Side-chain changes in an antibody Fv directed at an Mrr-like domain protein

The target is a bacterial restriction system protein containing an Mrr-like N-terminal domain, and the sequence used may represent a single domain: MVTKESLKQWIIECLQERNGSARPREVSKYVWDNYEADLKNSGDMLYTWQYDIRWAAQQLRDEGTLRPVNRRKDLPWELA

The starting antibody Fv, numbered sequentially along each chain, is: VH: EVQLLESGGDLIQPGGSLRLSCAASGVTLSKYDMSWVRQAPGKGLEWVSIIKDDGQINYADSVKGRFTISRDNSKNTLYLQMHSLRAEDTAVYYCARLNKKLAFDVWGKGTTVTVSS VL: DIVMTQSPSFLSASVGDRVTITCRASQGIYKALAWYQQKPGKAPKLLIQAGSKLQSGVPSRFSGSGSGTEFTLTISSLQPEDFATYYCQQTLTLPNTFGQGTKVEIK

Folding the sequences together gives this model.
């Protein structure tokens, strides 16, 4: 079952594989390519995960795990 | 059973060179991120170097320019070539495998390097 | 570099005691933390990864908790074989730095 905590972990995995930085689109592709089956078995999360992943990234920024962003655009998500 | 066995540790004078080897069995090294971790006598653990499964390499600042990590996939062996050795390099050197969570889940027994005049 | 600070550095305890070791990261690492046990003359052994996930074969008296910057390793009832040095390690970014260690000794 996919949870918002799962999304946090998957963001981190994606960034770790990409030397600490990835664009939001790259993170979304990574999550789908690697966890499609898990998402399909997760009820409503299947339909909300792309929104939820943005929220998960913000929580990681608030916690200091990801670098803060000063602009909204498609700036890379970065490990702090 | 996965096993890692280090060798090549020795007593050497400052400025000298050594090559450490880590022979693996029960695992294909090229499928994993592999690291060297060292421990000075009576001290804690210090990460030294990593070679990732895609071939990317990183070093601790304390060894950059002096140590080279490599692996020989045909021999399933990891290496650490050490040059310009200093007294502070004295330690037990461990070969360790990283899992997907980047924790060291398999360790060798260690090989001892002593740098002394 | 992310600095990992363990406390206490030394801990004297009796068999049966509940032992808690704390690890603090200099920045948020979410749950990217591992705990290791090391006995004299031996290589470290992975106990816990991802903050709280117990490795196979590790006794259930060991548990880990925490997220962000504060983490704990708990041994619910200390056994004779648990007298060792314990290390935390952040597993978020290179260099994957270790704490200084906590030596658990027999009282």
């Amino acid at each position: 079952m996919v949870t918002k905590e799962s999304l946090k972990q998957w963001i981190i995995e994606c960034l770790q594989e990409r030397n600490g930085s990835a664009r939001p689109r790259e993170v979304s592709k990574y999550v789908w390519d690697n966890y499609e089956a898990d998402l399909k078995n997760s009820g409503d999360m299947l339909y909300t995960w792309q929104y939820d992943i943005r929220w998960a990234a913000q929580q990681l920024r608030d916690e200091g795990t990801l670098r803060p962003v000063n602009r909204r655009k498609d700036l890379p998500w970065e490990l702090a | 059973e996965v096993q890692l066995l280090e060798s090549g540790g020795d007593l050497i004078q400052p400025g000298g060179s050594l090559r450490l080897s880590c022979a693996a069995s029960g695992v294909t090294l090229s499928k994993y991120d592999m690291s060297w971790v060292r421990q000075a006598p009576g001290k804690g653990l210090e990460w030294v170097s990593i070679i990732k499964d895609d071939g990317q390499i990183n070093y601790a600042d304390s060894v950059k320019g002096r140590f080279t990590i490599s692996r020989d996939n045909s021999k399933n062996t990891l290496y650490l070539q050490m040059h310009s050795l200093r007294a502070e390099d004295t330690a037990v050197y461990y070969c360790a495998r990283l899992n997907k969570k980047l924790a060291f889940d398999v360790w060798g027994k260690g090989t001892t390097v002593t740098v002394s005049s | 570099d992310i600095v990992m600070t363990q406390s206490p550095s030394f801990l004297s305890a009796s068999v049966g005691d509940r032992v808690t070791i704390t690890c603090r990261a200099s920045q948020g690492i979410y749950k990217a933390l591992a705990w290791y046990q090391q006995k004299p003359g031996k290589a470290p052994k992975l106990l816990i990864q991802a903050g709280s996930k117990l490795q196979s074969g590790v006794p259930s008296r060991f548990s880990g908790s925490g997220s962000g910057t504060e983490f704990t390793l708990t041994i619910s009832s200390l056994q004779p074989e648990d007298f060792a040095t314990y290390y935390c390690q952040q597993t978020l970014t290179l260099p994957n730095t270790f704490g200084q260690g906590t030596k658990v000794e027999i009282k």

All structures and outcomes described here are computational predictions, and none has been checked by experiment.

The first trial makes the change heavy K101→Q in CDR-H3, where the lysine forms a salt bridge with target E13. The variant is predicted to bind more weakly, so the starting design remains the template. No reliable placement on the target emerges, plausibly because neutral glutamine cannot supply the charge that pairs with the glutamate.

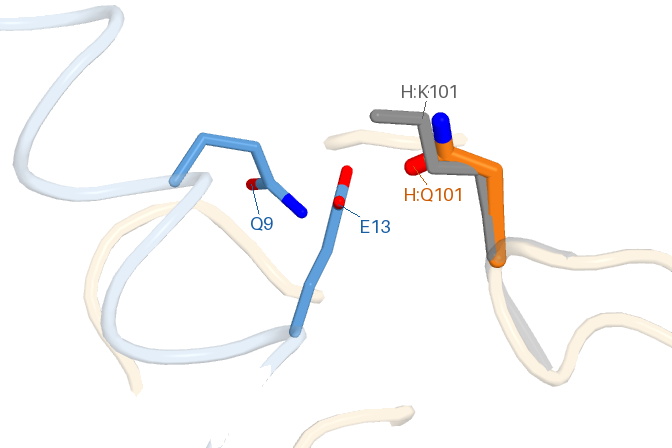
Heavy K101→Q is laid onto the template's pose near target Q9 and E13, with the old side chain gray, the new one orange and target residues blue. Throughout, dashed lines are the polar contacts of just the one model drawn; the text goes by what most predictions agree on, which may be fewer bonds.

The second trial combines heavy D33→H / light K31→E / light A32→N. Of the old residues, only light K31 reaches the target, grazing E5. Predicted binding is stronger, and all three changes enter the template. The Fv shifts, so that light E31 lies against target Q9 and hydrogen bonds to it through the backbone, while light N32 also bonds to Q9. Heavy K101 gains a salt bridge with target E17, and light Y30 gives up target E5 for hydrogen bonds to E63 and T65. This rearranged polar network probably accounts for the gain, though no single change can be credited.

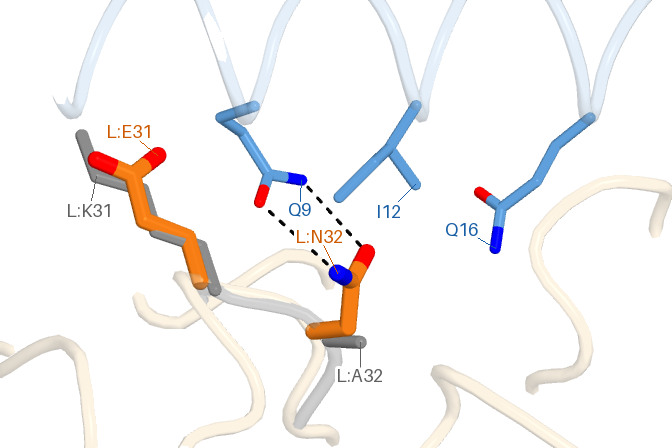
Light K31→E / light A32→N are shown near target Q9, I12 and Q16, with the old binder laid onto the new pose.

In the third trial, heavy K101→R replaces the lysine that now rests on target E13 and pairs with E17. The change is expected to enhance affinity and is kept. Arginine preserves those contacts and adds a hydrogen bond to the target's Y30. Its broad guanidinium group appears to suit this acidic helix by retaining the positive charge while reaching a further partner.

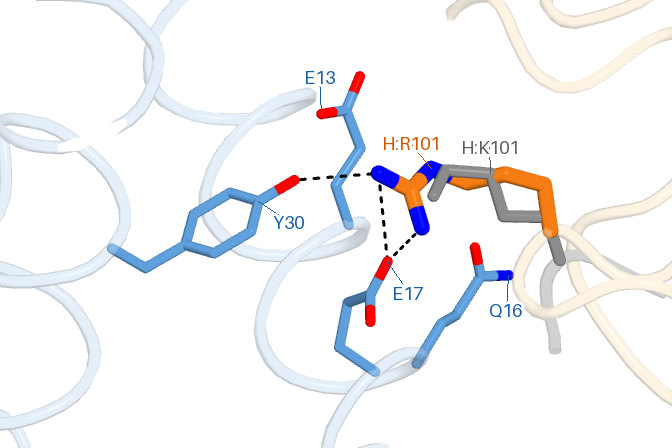
Heavy K101→R is shown with target E13, Q16, E17 and Y30.

The fourth trial introduces heavy K100→I / light N32→P / light L92→F. In the template, heavy K100 leans on target E17, light N32 bonds to Q9, and light L92 sits against I12. The combination is computed to be strongly unfavorable and is dropped. It yields no dependable complex. Proline lacks the asparagine amide, isoleucine removes a charge and phenylalanine may crowd I12, but these possible causes cannot be separated.

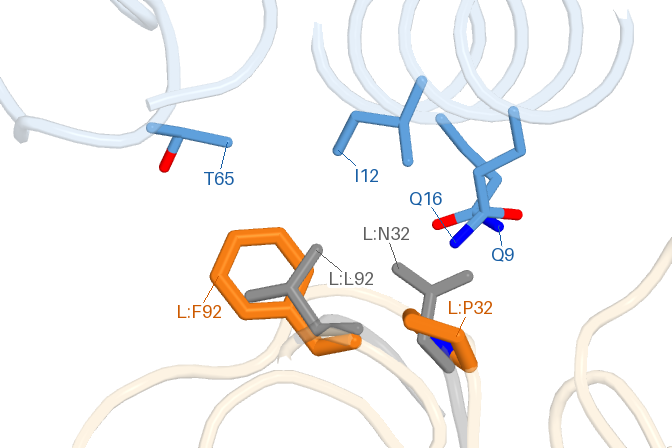
Light N32→P / light L92→F are laid onto the template's pose beside target Q9, I12, Q16 and T65.

The fifth trial, heavy Q56→H, alters a CDR-H2 residue with no lasting target contact. Predicted binding is essentially unchanged, and the template keeps glutamine. Histidine also fails to engage the target, as would be expected of a position outside the interface.

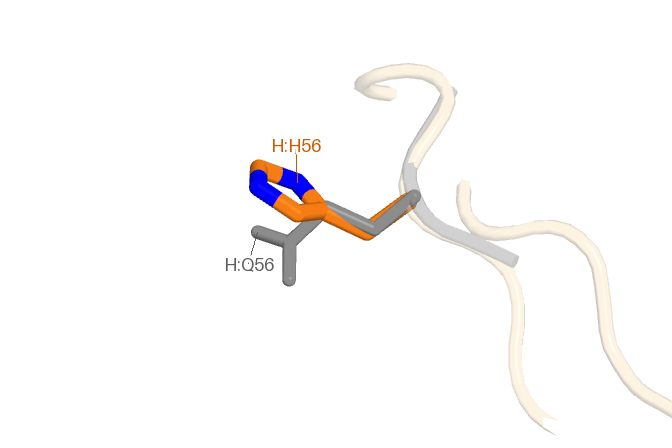
Heavy Q56→H is shown with no target residue near enough to draw.

The sixth trial makes heavy A103→V at a CDR-H3 position that likewise has no steady contact. This variant is predicted to bind more tightly and becomes the template. Valine makes no steady contact either, so the interface contacts do not explain the gain.

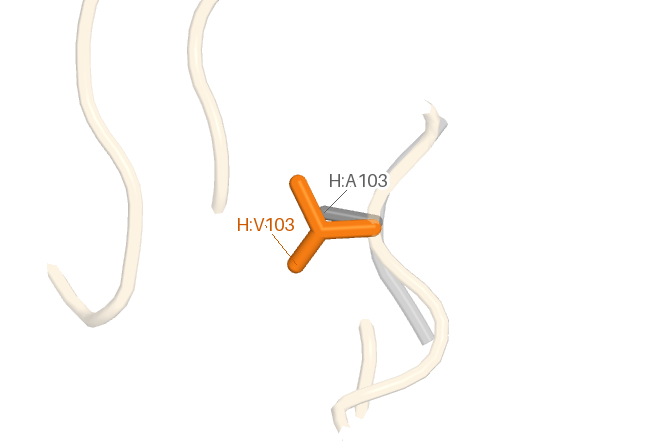
Heavy A103→V is shown with no target residue in drawing range.

The seventh trial pairs heavy D53→G / light E31→D. Heavy D53, in CDR-H2, hydrogen bonds to N19 in a target loop, while light E31 touches target Q9 and bonds to it through the backbone. Predicted binding is much weaker, and neither change is retained. The Fv cannot be placed with confidence. Glycine removes the side chain facing N19 and may loosen the loop, although the shorter aspartate at light 31 could also contribute.

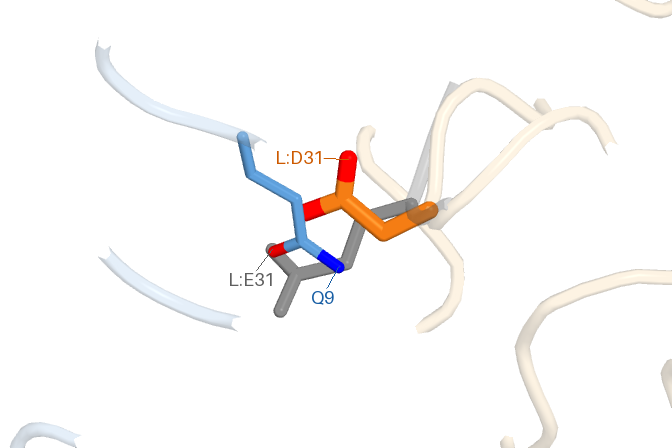
Light E31→D is shown beside target Q9.

The eighth trial tests heavy D54→G / heavy R101→Q. The aspartate only brushes target N19, whereas the arginine engages target E13, E17 and Y30. The pair is expected to reduce affinity greatly, and the template stands. Heavy Q101 lies against target Q16 and offers E17 a hydrogen bond in place of the salt bridge. Heavy G54 has no steady contact, and its neighbor D53 loses the bond to N19. The lost positive charge is a likely cause, as in the first trial, but a disturbed CDR-H2 may share responsibility.

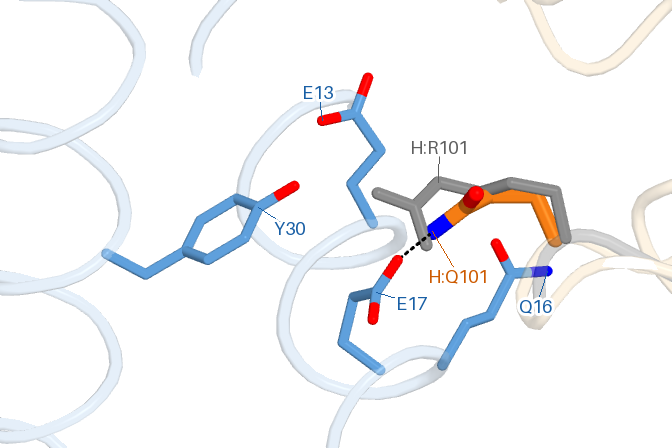
Heavy R101→Q is shown with target E13, Q16, E17 and Y30.

In the ninth trial, heavy N99→T / light T93→R changes residues in CDR-H3 and CDR-L3, neither in steady contact with the target. The pair is computed to be favorable and is carried forward. Heavy T99 still makes no lasting contact, and light R93 just reaches target G64. So faint a contact hardly explains the gain, which could come from either change.

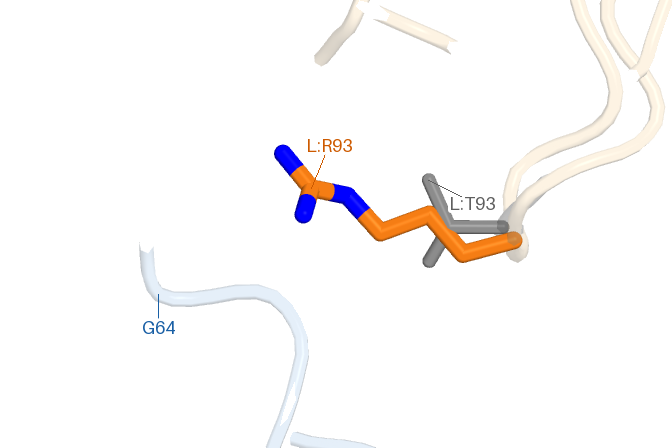
Light T93→R is shown beside target G64.

The tenth trial joins heavy K100→R / light Y30→F. Heavy K100 rests on target E17 and now hydrogen bonds to N19. Light Y30 nestles among target K8, I12, L60 and T65 and bonds to E63 and T65. The variant is predicted to bind far more weakly and is set aside. No trustworthy pose is obtained, although both changes are chemically conservative. The missing tyrosine hydroxyl, the bulkier arginine or both may be responsible.

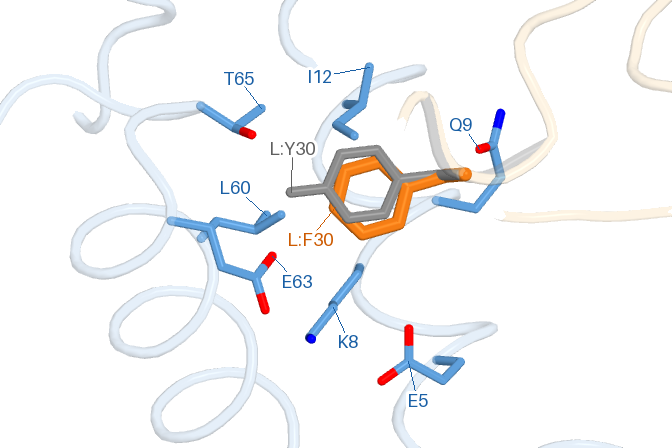
Light Y30→F is laid onto the template's pose among target K8, I12, L60, E63 and T65.

The eleventh trial, light E31→F, replaces the glutamate that lies against target Q9 and bonds to it through the backbone. Expected affinity is about the same, so glutamate stays. Phenylalanine keeps these contacts, and heavy K100 gains a hydrogen bond to the backbone of target E17. The charge at light 31 seems dispensable, perhaps because the bond to Q9 comes from the main chain.

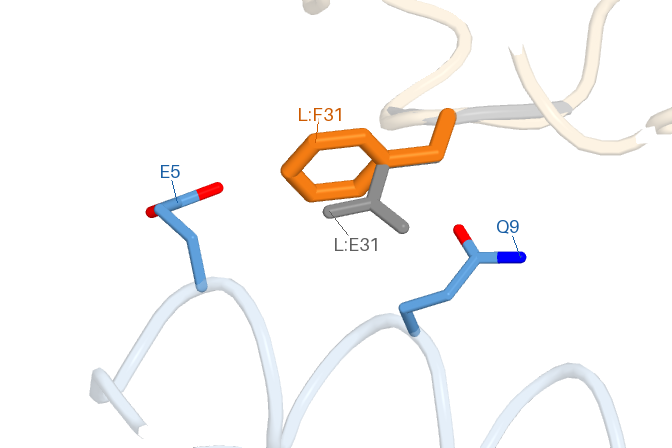
Light E31→F is shown with target E5 and Q9.

The twelfth trial combines heavy D54→H / light N32→R, at residues that respectively graze target N19 and hydrogen bond to target Q9. The result is computed to be highly unfavorable, and the template is unchanged. No reliable binding mode is found. Arginine may be too long for the space beside Q9. Both variants lacking this asparagine since its introduction fare poorly, but each also carries a change elsewhere.

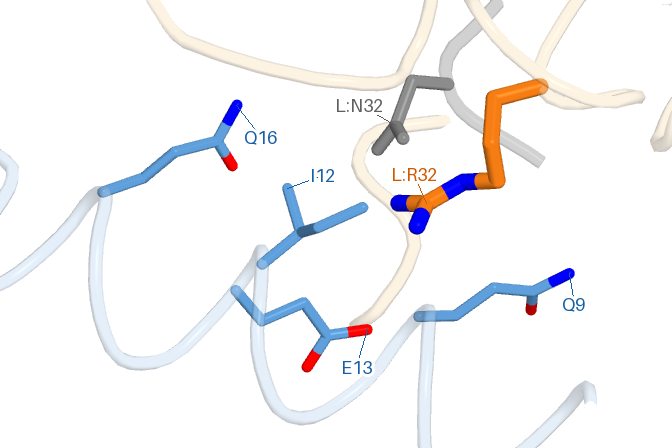
Light N32→R is shown with target Q9, I12, E13 and Q16.

The thirteenth trial makes light Y30→F alone, at the tyrosine that contacts target K8, I12, L60 and T65 and bonds to E63 and T65. Predicted binding is far weaker, and tyrosine is retained. The new ring still meets K8, I12 and L60 but loses the hydrogen bonds and the packing against T65. Heavy R101 also loses a salt bridge that it makes with target E13 in the template, while heavy K100 gains a bond to the backbone of target E17. Since only the hydroxyl is removed, it probably anchors the ring and helps position the whole Fv.

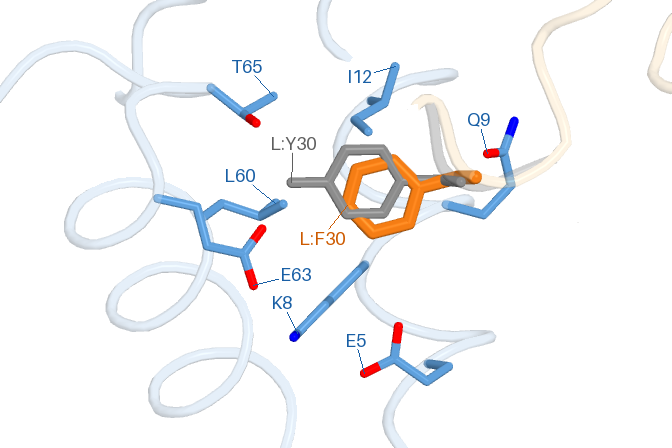
Light Y30→F is shown among target K8, I12, L60, E63 and T65.

The fourteenth trial introduces heavy L102→M / light L92→V. Heavy L102 skims target Q16, while light L92 sits against I12 and bonds to Q16 through its backbone. The changes are expected to reduce affinity sharply and are discarded. Methionine remains in marginal contact, and valine keeps I12 but loses the backbone bond. Light Y30 parts from target T65, and heavy R101 loses its salt bridge with E13. New contacts from heavy D54 to target N19, light Y30 to E63 and light R93 to the G64 backbone evidently do not compensate. The shorter, branched valine may reseat CDR-L3, though its effect is not isolated.

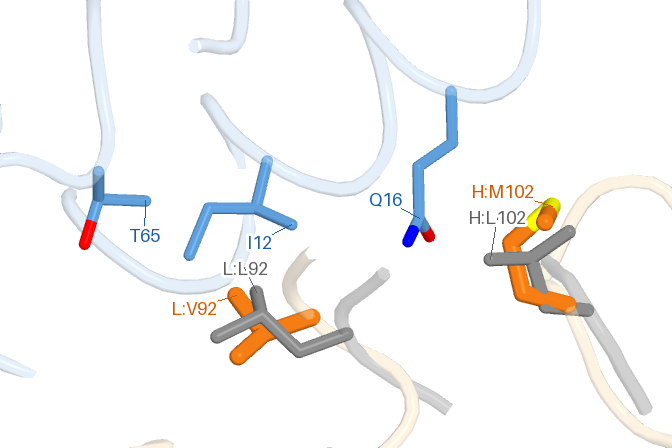
Heavy L102→M / light L92→V are shown with target I12, Q16 and T65.

The fifteenth trial, light Y30→T, puts a small hydroxyl-bearing residue in place of the tyrosine that spans target K8, I12, L60, E63 and T65. This variant is predicted to bind much more weakly and is not adopted. It has no dependable placement. Threonine is probably too short to fill the ring's site or carry its hydroxyl to E63 and T65.

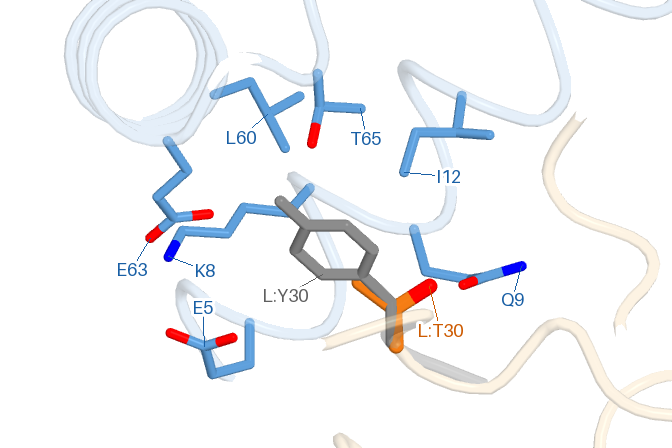
Light Y30→T is laid onto the template's pose among target K8, I12, L60, E63 and T65.

The best design overall is the template from the ninth trial, which is predicted to bind far more tightly than the starting Fv. It carries heavy D33→H / N99→T / K101→R / A103→V and light K31→E / A32→N / T93→R.

Its sequence is: VH: EVQLLESGGDLIQPGGSLRLSCAASGVTLSKYHMSWVRQAPGKGLEWVSIIKDDGQINYADSVKGRFTISRDNSKNTLYLQMHSLRAEDTAVYYCARLTKRLVFDVWGKGTTVTVSS VL: DIVMTQSPSFLSASVGDRVTITCRASQGIYENLAWYQQKPGKAPKLLIQAGSKLQSGVPSRFSGSGSGTEFTLTISSLQPEDFATYYCQQTLRLPNTFGQGTKVEIK

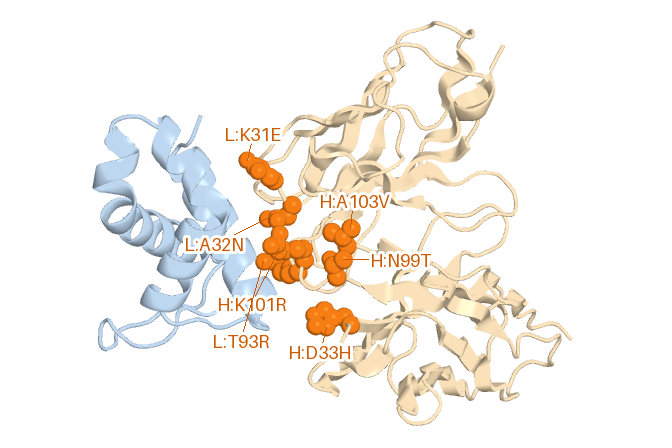
The whole final complex is shown with the target pale blue, the binder pale orange and the side chains that differ from the start as orange spheres.

Against this target, the predictions most clearly favor a tyrosine at light 30 and a positive residue at heavy 101. The tyrosine supplies both a ring for target K8, I12 and L60 and a hydroxyl for E63 and T65. At heavy 101, arginine is preferred to lysine, pairing with target E13 and E17 and bonding to target Y30.

The favored supporting residues, inferred less securely from combined changes, are a compact amide at light 32 for target Q9, leucine at light 92 for I12, and heavy D53 and K100 for N19. The backbone of light 31 bonds to target Q9, and that of light 91 and 92 to Q16. Valine is favored at heavy 103 without any steady contact, while heavy 56 accepts histidine and light 31 phenylalanine. The predictions argue against neutralizing heavy 101 or removing either the ring or the hydroxyl of light Y30, and they suggest caution with even conservative changes at the supporting positions.